The target was the tyramine--L-glutamate ligase pre ATP-grasp domain-containing protein from Methanobacteriaceae.

Target sequence: MKLLIFEYATASGIDDPEIFLEGRSMLEALLADFRDFDVEFLLSERFADMDIGAGFRPSSIGDLDEWLQENLKGFDACMFIAAEEGMELYRLTRIIEKSGVLLLGSSGDAVMTCSDKRLT

Starting nanobody: QVQLVESGGGLVQAGGSLRLSCAASGRTSSIVLVGWFRQAQGKEREFVATIILRRNSTYYTNSVKGRFTISRDDATNTVYLQMNSLKPEDTAIYYCAALVSPDSDGSPKKDLDLYWGQGTQVTVSS

Predicted complex (target, then binder):
């Protein structure tokens, strides 16, 4: 089973400081649960030199939507994080569900994820 | 090597509540994630709620946030979906699924395995 993981802001190259730091934190928390498994995760080429954590090797990508259209069918399942208010959660959910790839989870709740990672 | 059995489905009036159970047996210590999915007649199967067991992180599809709660009981190897304020559009067959760490053969790279329950029908009448 091939598993794809991404967070929308870091995969799309959004570099607004608050959005980026929150997105990076959520991605790192999600990846910590899959540390010992062979999963693929996405990172915008804009952040290609960024260290997400020991032992993780991202797929460096250009445009997220183009990458998903070309590559998503190579996976069995996906988990992703995107902001609720930006319509990206809905749009990406529809793309993944229509592709036949199993969506294992998605979230727009950055506060819950940050609390789990940061211990308050 | 993991079996999942759903229960708790049934017929309920709009605004009512149900609790679904997903009882796991077999190699339950290797379960990484348990999720609830649903498929309404004529529609694609959709993600409903997921719990990642290592850190108890929960994820919900947008249409159920605030109404549904996923939880676990490690003593019984059971994951629950509490469904409140049910609507006719919640009518579907509900499936649980588990993502399981495969047995290691000394390789550091491992594919995850996916196991499904048989499904339980939830019908919400108006």
């Amino acid at each position: 089973m091939k598993l794809l993981i991404f967070e929308y802001a870091t995969a799309s190259g959004i570099d607004d400081p608050e959005i980026f730091l929150e997105g990076r934190s959520m991605l790192e928390a999600l990846l910590a649960d899959f540390r010992d498994f062979d999963v693929e995760f996405l990172l915008s080429e804009r952040f290609a030199d960024m260290d997400i954590g020991a032992g993780f090797r991202p797929s460096s990508i250009g445009d997220l939507d183009e990458w998903l259209q070309e590559n998503l069918k190579g996976f069995d399942a996906c988990m992703f994080i995107a902001a609720e208010e930006g319509m990206e959660l809905y749009r990406l959910t529809r793309i993944i569900e229509k592709s036949g790839v199993l969506l294992l989870g998605s979230s727009g709740d950055a506060v819950m994820t940050c609390s789990d990672k940061r211990l308050t | 090597q993991v079996q999942l059995v759903e229960s708790g489905g049934g017929l309920v009036q709009a605004g009512g509540s149900l609790r679904l159970s997903c009882a796991a047996s077999g190699r339950t210590s290797s379960i990484v994630l348990v999720g609830w999915f649903r498929q309404a007649q004529g529609k694609e199967r959709e993600f409903v709620a997921t719990i990642i067991l290592r850190r108890n992180s929960t994820y919900y599809t947008n249409s159920v946030k605030g109404r549904f709660t996923i939880s676990r009981d490690d003593a019984t190897n059971t994951v629950y979906l509490q469904m409140n304020s049910l609507k006719p559009e919640d009518t579907a067959i509900y499936y649980c699924a588990a993502l399981v760490s495969p047995d290691s053969d000394g390789s550091p790279k491992k594919d995850l395995d996916l196991y499904w329950g048989q499904g339980t029908q939830v019908t919400v009448s108006s």

The structures and binding outcomes here are all predictions, with no experimental measurements behind them.

## Trial 1: Position 110

The first swap in the binder was K to H at position 110, in CDR3, where lysine rested against target F37. The variant was predicted to bind about equally well, so the starting design remained the template. Histidine only grazed target D36, F37 and D38, while binder Y59 and N62 picked up target L30 and L89, perhaps compensating.

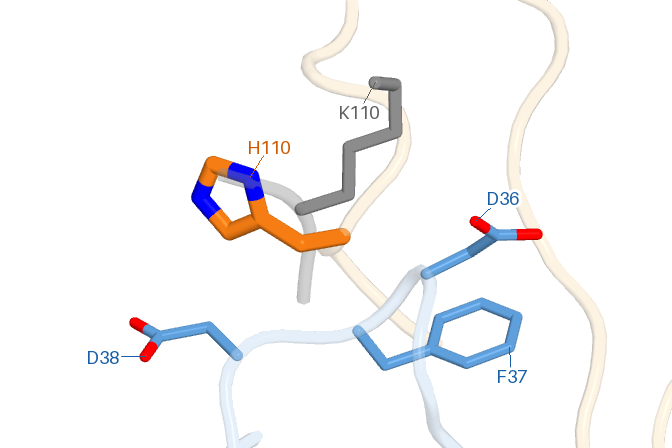
K to H at position 110, with the old side chain gray, the new one orange, and target D36, F37 and D38 blue. The close-ups each come from a single predicted structure, whose polar contacts are dashed; only those that persist from model to model count as bonds in the text.

## Trial 2: Positions 33 and 99

L to S at position 33 (CDR1) came with L to Q at position 99 (CDR3). The leucines had touched target M79 and M1, respectively. The template was predicted to remain much the better binder. No reliable pose emerged, plausibly because polar side chains suited those greasy methionines poorly, though neither swap could be blamed alone.

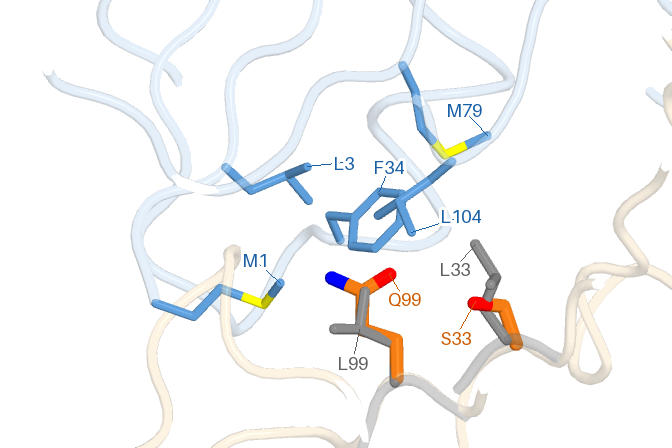
L to S at position 33 and L to Q at position 99, overlaid on the template's pose near target M1 and M79.

## Trial 3: Position 109

K to H at position 109 replaced a CDR3 lysine lying against target D38. Predicted binding became neither stronger nor weaker, and the template stood. Histidine merely brushed target D36, suggesting that the lysine's contact had contributed little.

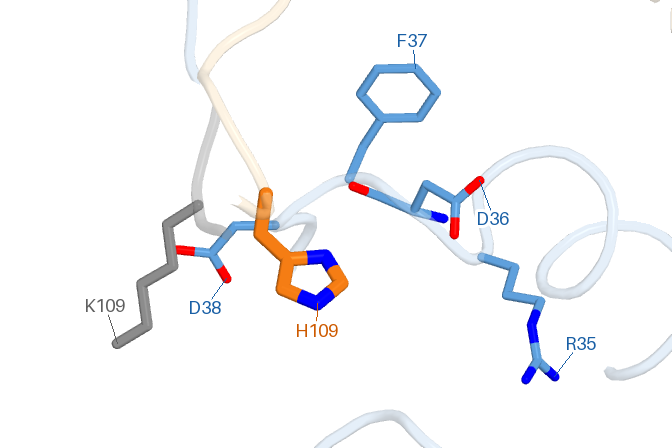
K to H at position 109, beside target D36, F37 and D38.

## Trial 4: Positions 101 and 114

Two CDR3 swaps, S to A at position 101 and L to I at position 114, changed residues touching target F37 and M1, respectively. The pair was computed to preserve affinity and was not kept. Both contacts survived, probably because the replacements were similar in size.

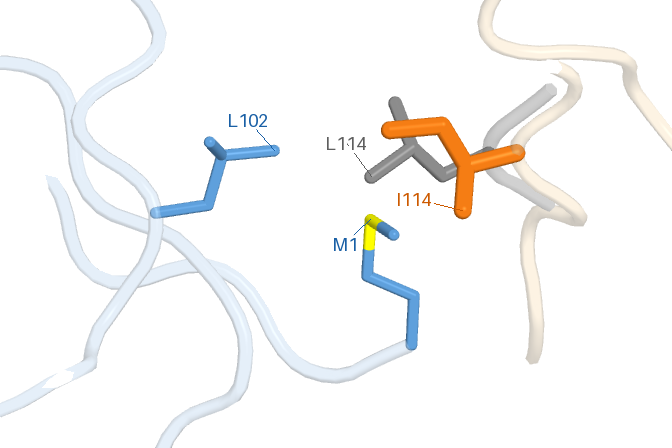
L to I at position 114, with target M1 and L102.

## Trial 5: Position 50

T to L at position 50 replaced a CDR2 threonine hydrogen-bonded to the backbone of target L104. Against the template, the predicted effect was a large reduction in binding. The binder could no longer be placed with confidence. Leucine is bulkier and lacks a hydroxyl, so the lost bond, perhaps with crowding, was the likely cause.

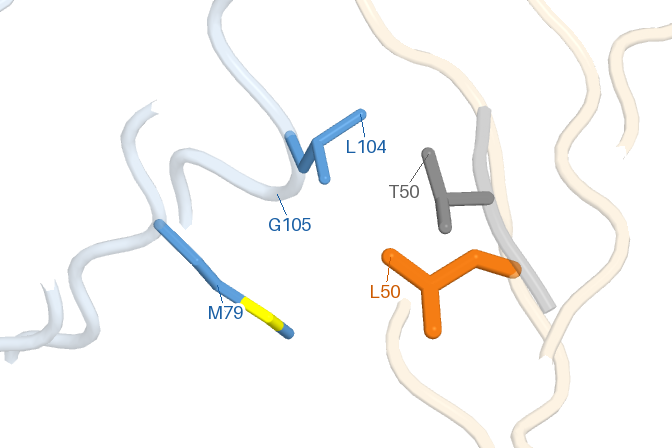
T to L at position 50, near target M79, L104 and G105.

## Trial 6: Positions 54 and 110

R to V at position 54 (CDR2) accompanied K to I at position 110. The arginine had hydrogen-bonded to the backbone of target A32 and touched D33, near the like-charged R35; the lysine had touched target F37. The modelled consequence was a loss of binding, and the template stayed. V54 still met target D33 and I110 met D38, but binder R55 and K109 stopped packing against those aspartates. A poorer fit along this acidic stretch may have been responsible, through either swap.

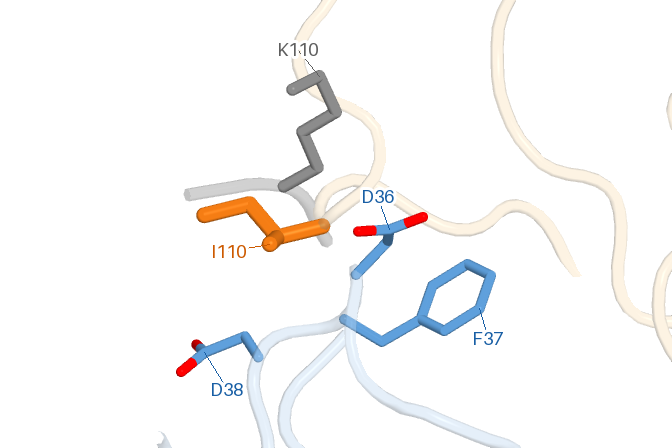
K to I at position 110, with target D36, F37 and D38.

## Trial 7: Position 57

S to K at position 57 changed a CDR2 serine with no steady target partner. The variant was expected to bind about as well, and was not adopted. Lysine formed a salt bridge with target D109, but binder I52 left target M79 and binder R54 lost its bond to target A32. Gain and losses may have cancelled.

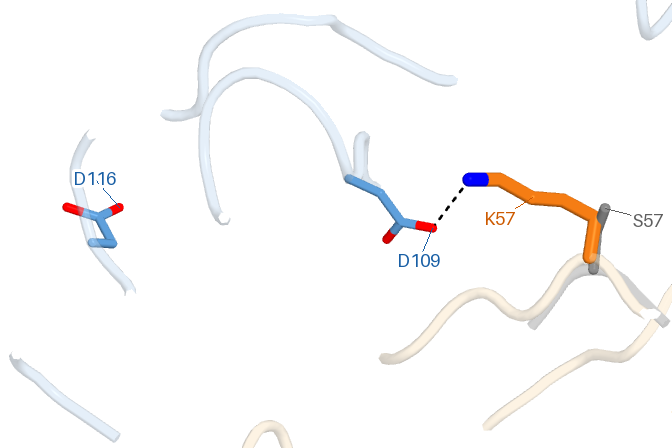
S to K at position 57, with target D109 and D116.

## Trial 8: Positions 50 and 112

T to F at position 50 was paired with L to M at position 112 (CDR3). Threonine had bonded to target L104, and leucine had lain against target F34 and F37. The template remained the better predicted binder by far. The pose shifted: F50 met target F34 and M79 without the backbone bond, and M112 kept only target F37. The bulky ring may have displaced the binder, though its effect was not isolated.

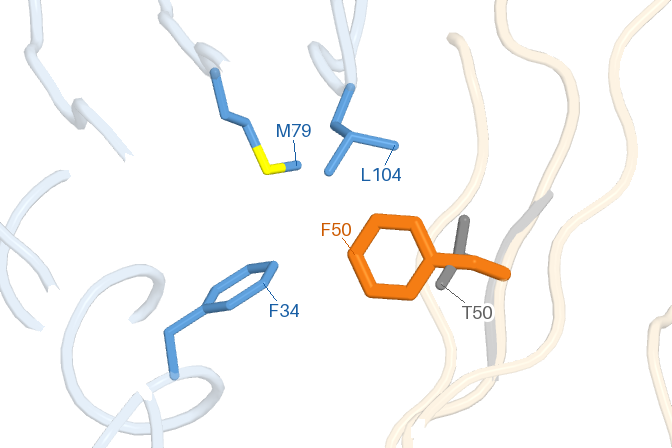
T to F at position 50, with the template overlaid on the variant's pose near target F34, M79 and L104.

## Trial 9: Position 99

L to Y at position 99 altered the leucine touching target M1. Predicted binding became far weaker, and the swap was dropped. No dependable pose was found; the larger, rigid ring probably did not fit where leucine had.

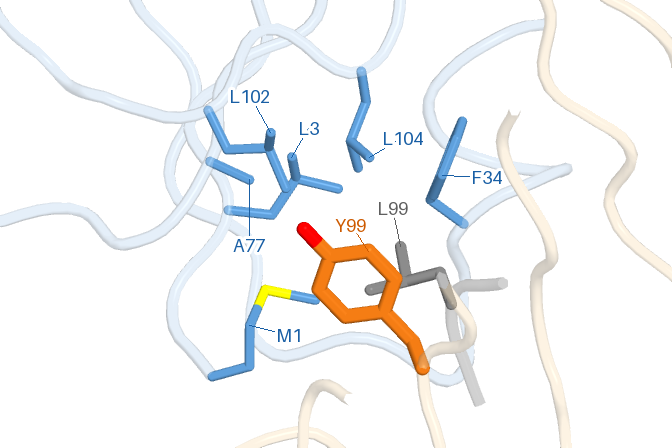
L to Y at position 99, among target M1, A77, L102 and L104.

## Trial 10: Position 50

T to D at position 50 put a carboxylate where threonine had bonded to the backbone of target L104. The swap was computed to lower affinity sharply and was discarded. The pose was uncertain, but charged aspartate cannot donate a hydrogen bond as threonine does, and may have been costly to bury.

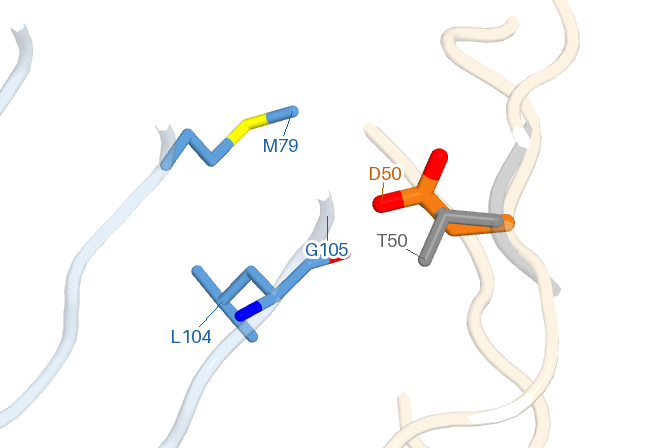
T to D at position 50, overlaid on the template's pose near target M79, L104 and G105.

## Trial 11: Position 50

T to E at position 50 placed a longer acid at the same contact with target L104. Judged against the template, which stayed, the effect was a reduction in predicted binding. Glutamate lost the backbone bond but reached target M79, while binder Y59 left target S107. Packing by the longer chain may explain why it cost less than aspartate.

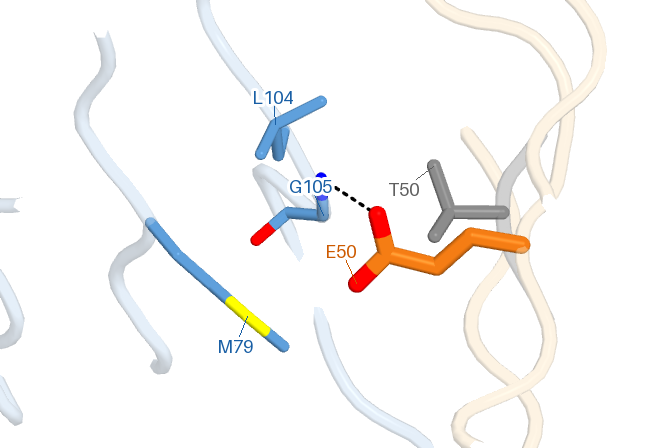
T to E at position 50, beside target M79, L104 and G105.

## Trial 12: Positions 33 and 111

L to D at position 33 came with D to L at position 111 (CDR3). The leucine had rested on target M79, and the aspartate had skimmed target M1. The predicted consequence was a large loss of binding, and neither was kept. No convincing pose emerged. A charge beside the methionine was a plausible culprit, though position 111 may also have mattered.

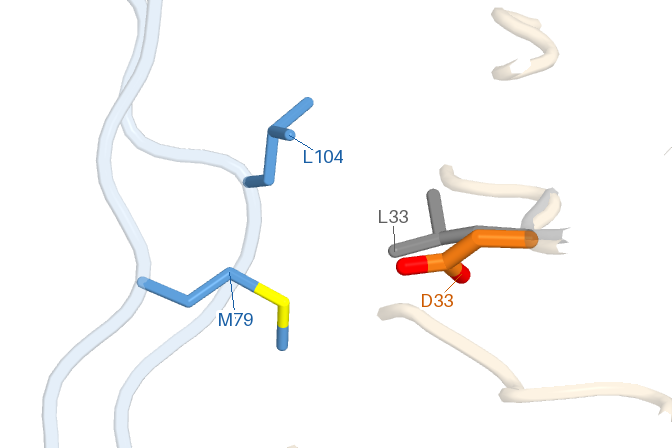
L to D at position 33, overlaid on the template's pose near target M79 and L104.

## Trial 13: Positions 57 and 109

S to T at position 57 was combined with K to R at position 109. Serine had lacked a steady partner, and lysine had touched target D38. The variant was predicted to bind better and became the template. R109 hydrogen-bonded to the backbone of target F37 and G55 and lay against F37, D38 and F56. T57 only grazed target D33, and binder N62 gained a hydrogen bond to target E84. Arginine's flat, donor-rich tip plausibly suited these loops, but neither swap was tested alone.

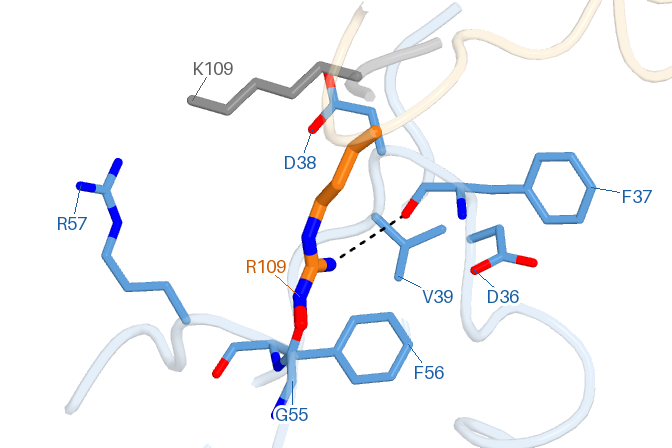
K to R at position 109, with target F37, D38, G55 and F56.

## Trial 14: Position 102

P to K at position 102 replaced a CDR3 proline with no steady target contact. The template was outperformed in predicted binding, and this variant took its place. Lysine found no steady partner either, although binder R54 now packed against target R35, and binder R109 against target D36. Removing proline may have let the loop settle differently; no direct contact explained the gain.

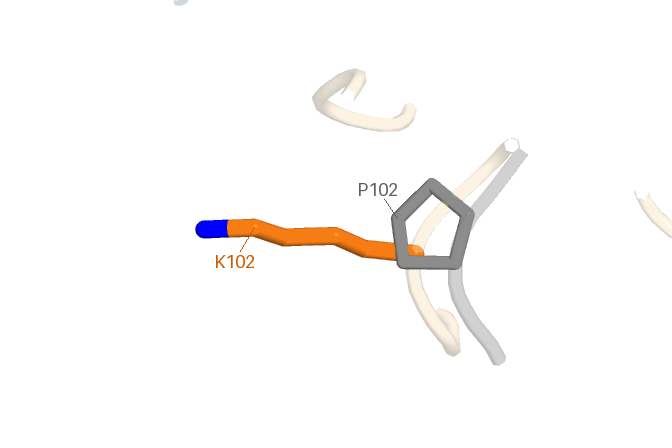
P to K at position 102, with no target residue near enough to draw.

## Trial 15: Positions 101 and 105

S to P at position 101 and D to P at position 105 both fell in CDR3. Serine had touched target F37, while aspartate had no regular partner. Predicted binding was essentially unchanged, so the template stood. P101 kept the contact, P105 made no lasting one, and target S106 passed from binder F47 to Y59. The loop apparently tolerated both prolines.

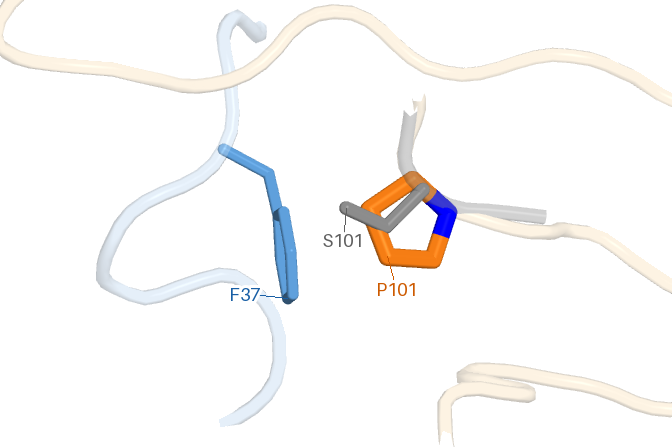
S to P at position 101, beside target F37.

## Trial 16: Position 99

L to F at position 99 again replaced the leucine against target M1. The swap was computed to be strongly affinity-lowering and was dropped. Phenylalanine reached target M1, A77, L102 and L104, but binder L33, F47 and R54 lost contacts with target M79, S106 and the R35 backbone, respectively. As with tyrosine, the ring was probably too bulky, disturbing the fit elsewhere.

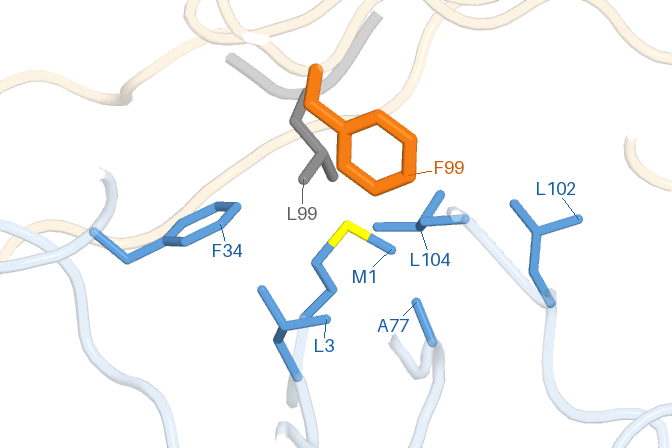
L to F at position 99, among target M1, A77, L102 and L104.

## What the predictions favored

The best design came from trial 14 and was predicted to bind far better than the start. It carried S to T at position 57, P to K at position 102 and K to R at position 109.

Final sequence: QVQLVESGGGLVQAGGSLRLSCAASGRTSSIVLVGWFRQAQGKEREFVATIILRRNTTYYTNSVKGRFTISRDDATNTVYLQMNSLKPEDTAIYYCAALVSKDSDGSPRKDLDLYWGQGTQVTVSS

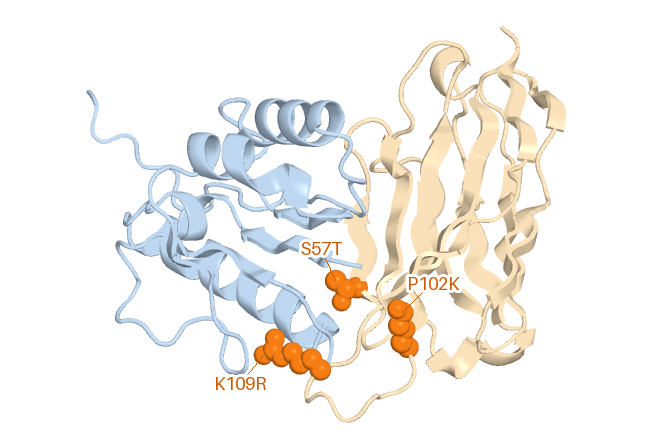
The final complex, with the target pale blue, the binder pale orange and the changed side chains as orange spheres.

Its confidently modelled interface set binder L33 against target M79, L99 against M1, and framework F37, F47 and W116 along target L102 to S106. Binder R54 and R55 formed salt bridges with target D36 and D33, and T57 now hydrogen-bonded to D33. Binder K110 and L112 paired with the target backbone to backbone.

The predictions favored a small hydroxyl-bearing threonine at binder position 50 for the target L104 backbone, and leucines at 33 and 99 for the methionines. They also favored arginine at 109, reaching the target's loops, together with threonine at 57, and lysine over proline at 102. Positions 101, 105 and 114 tolerated the swaps tried. They disfavored bulk or negative charge at 50, aromatic rings at 99 and, on the evidence of paired swaps only, polar replacements for the two leucines or the joint loss of R54 and K110.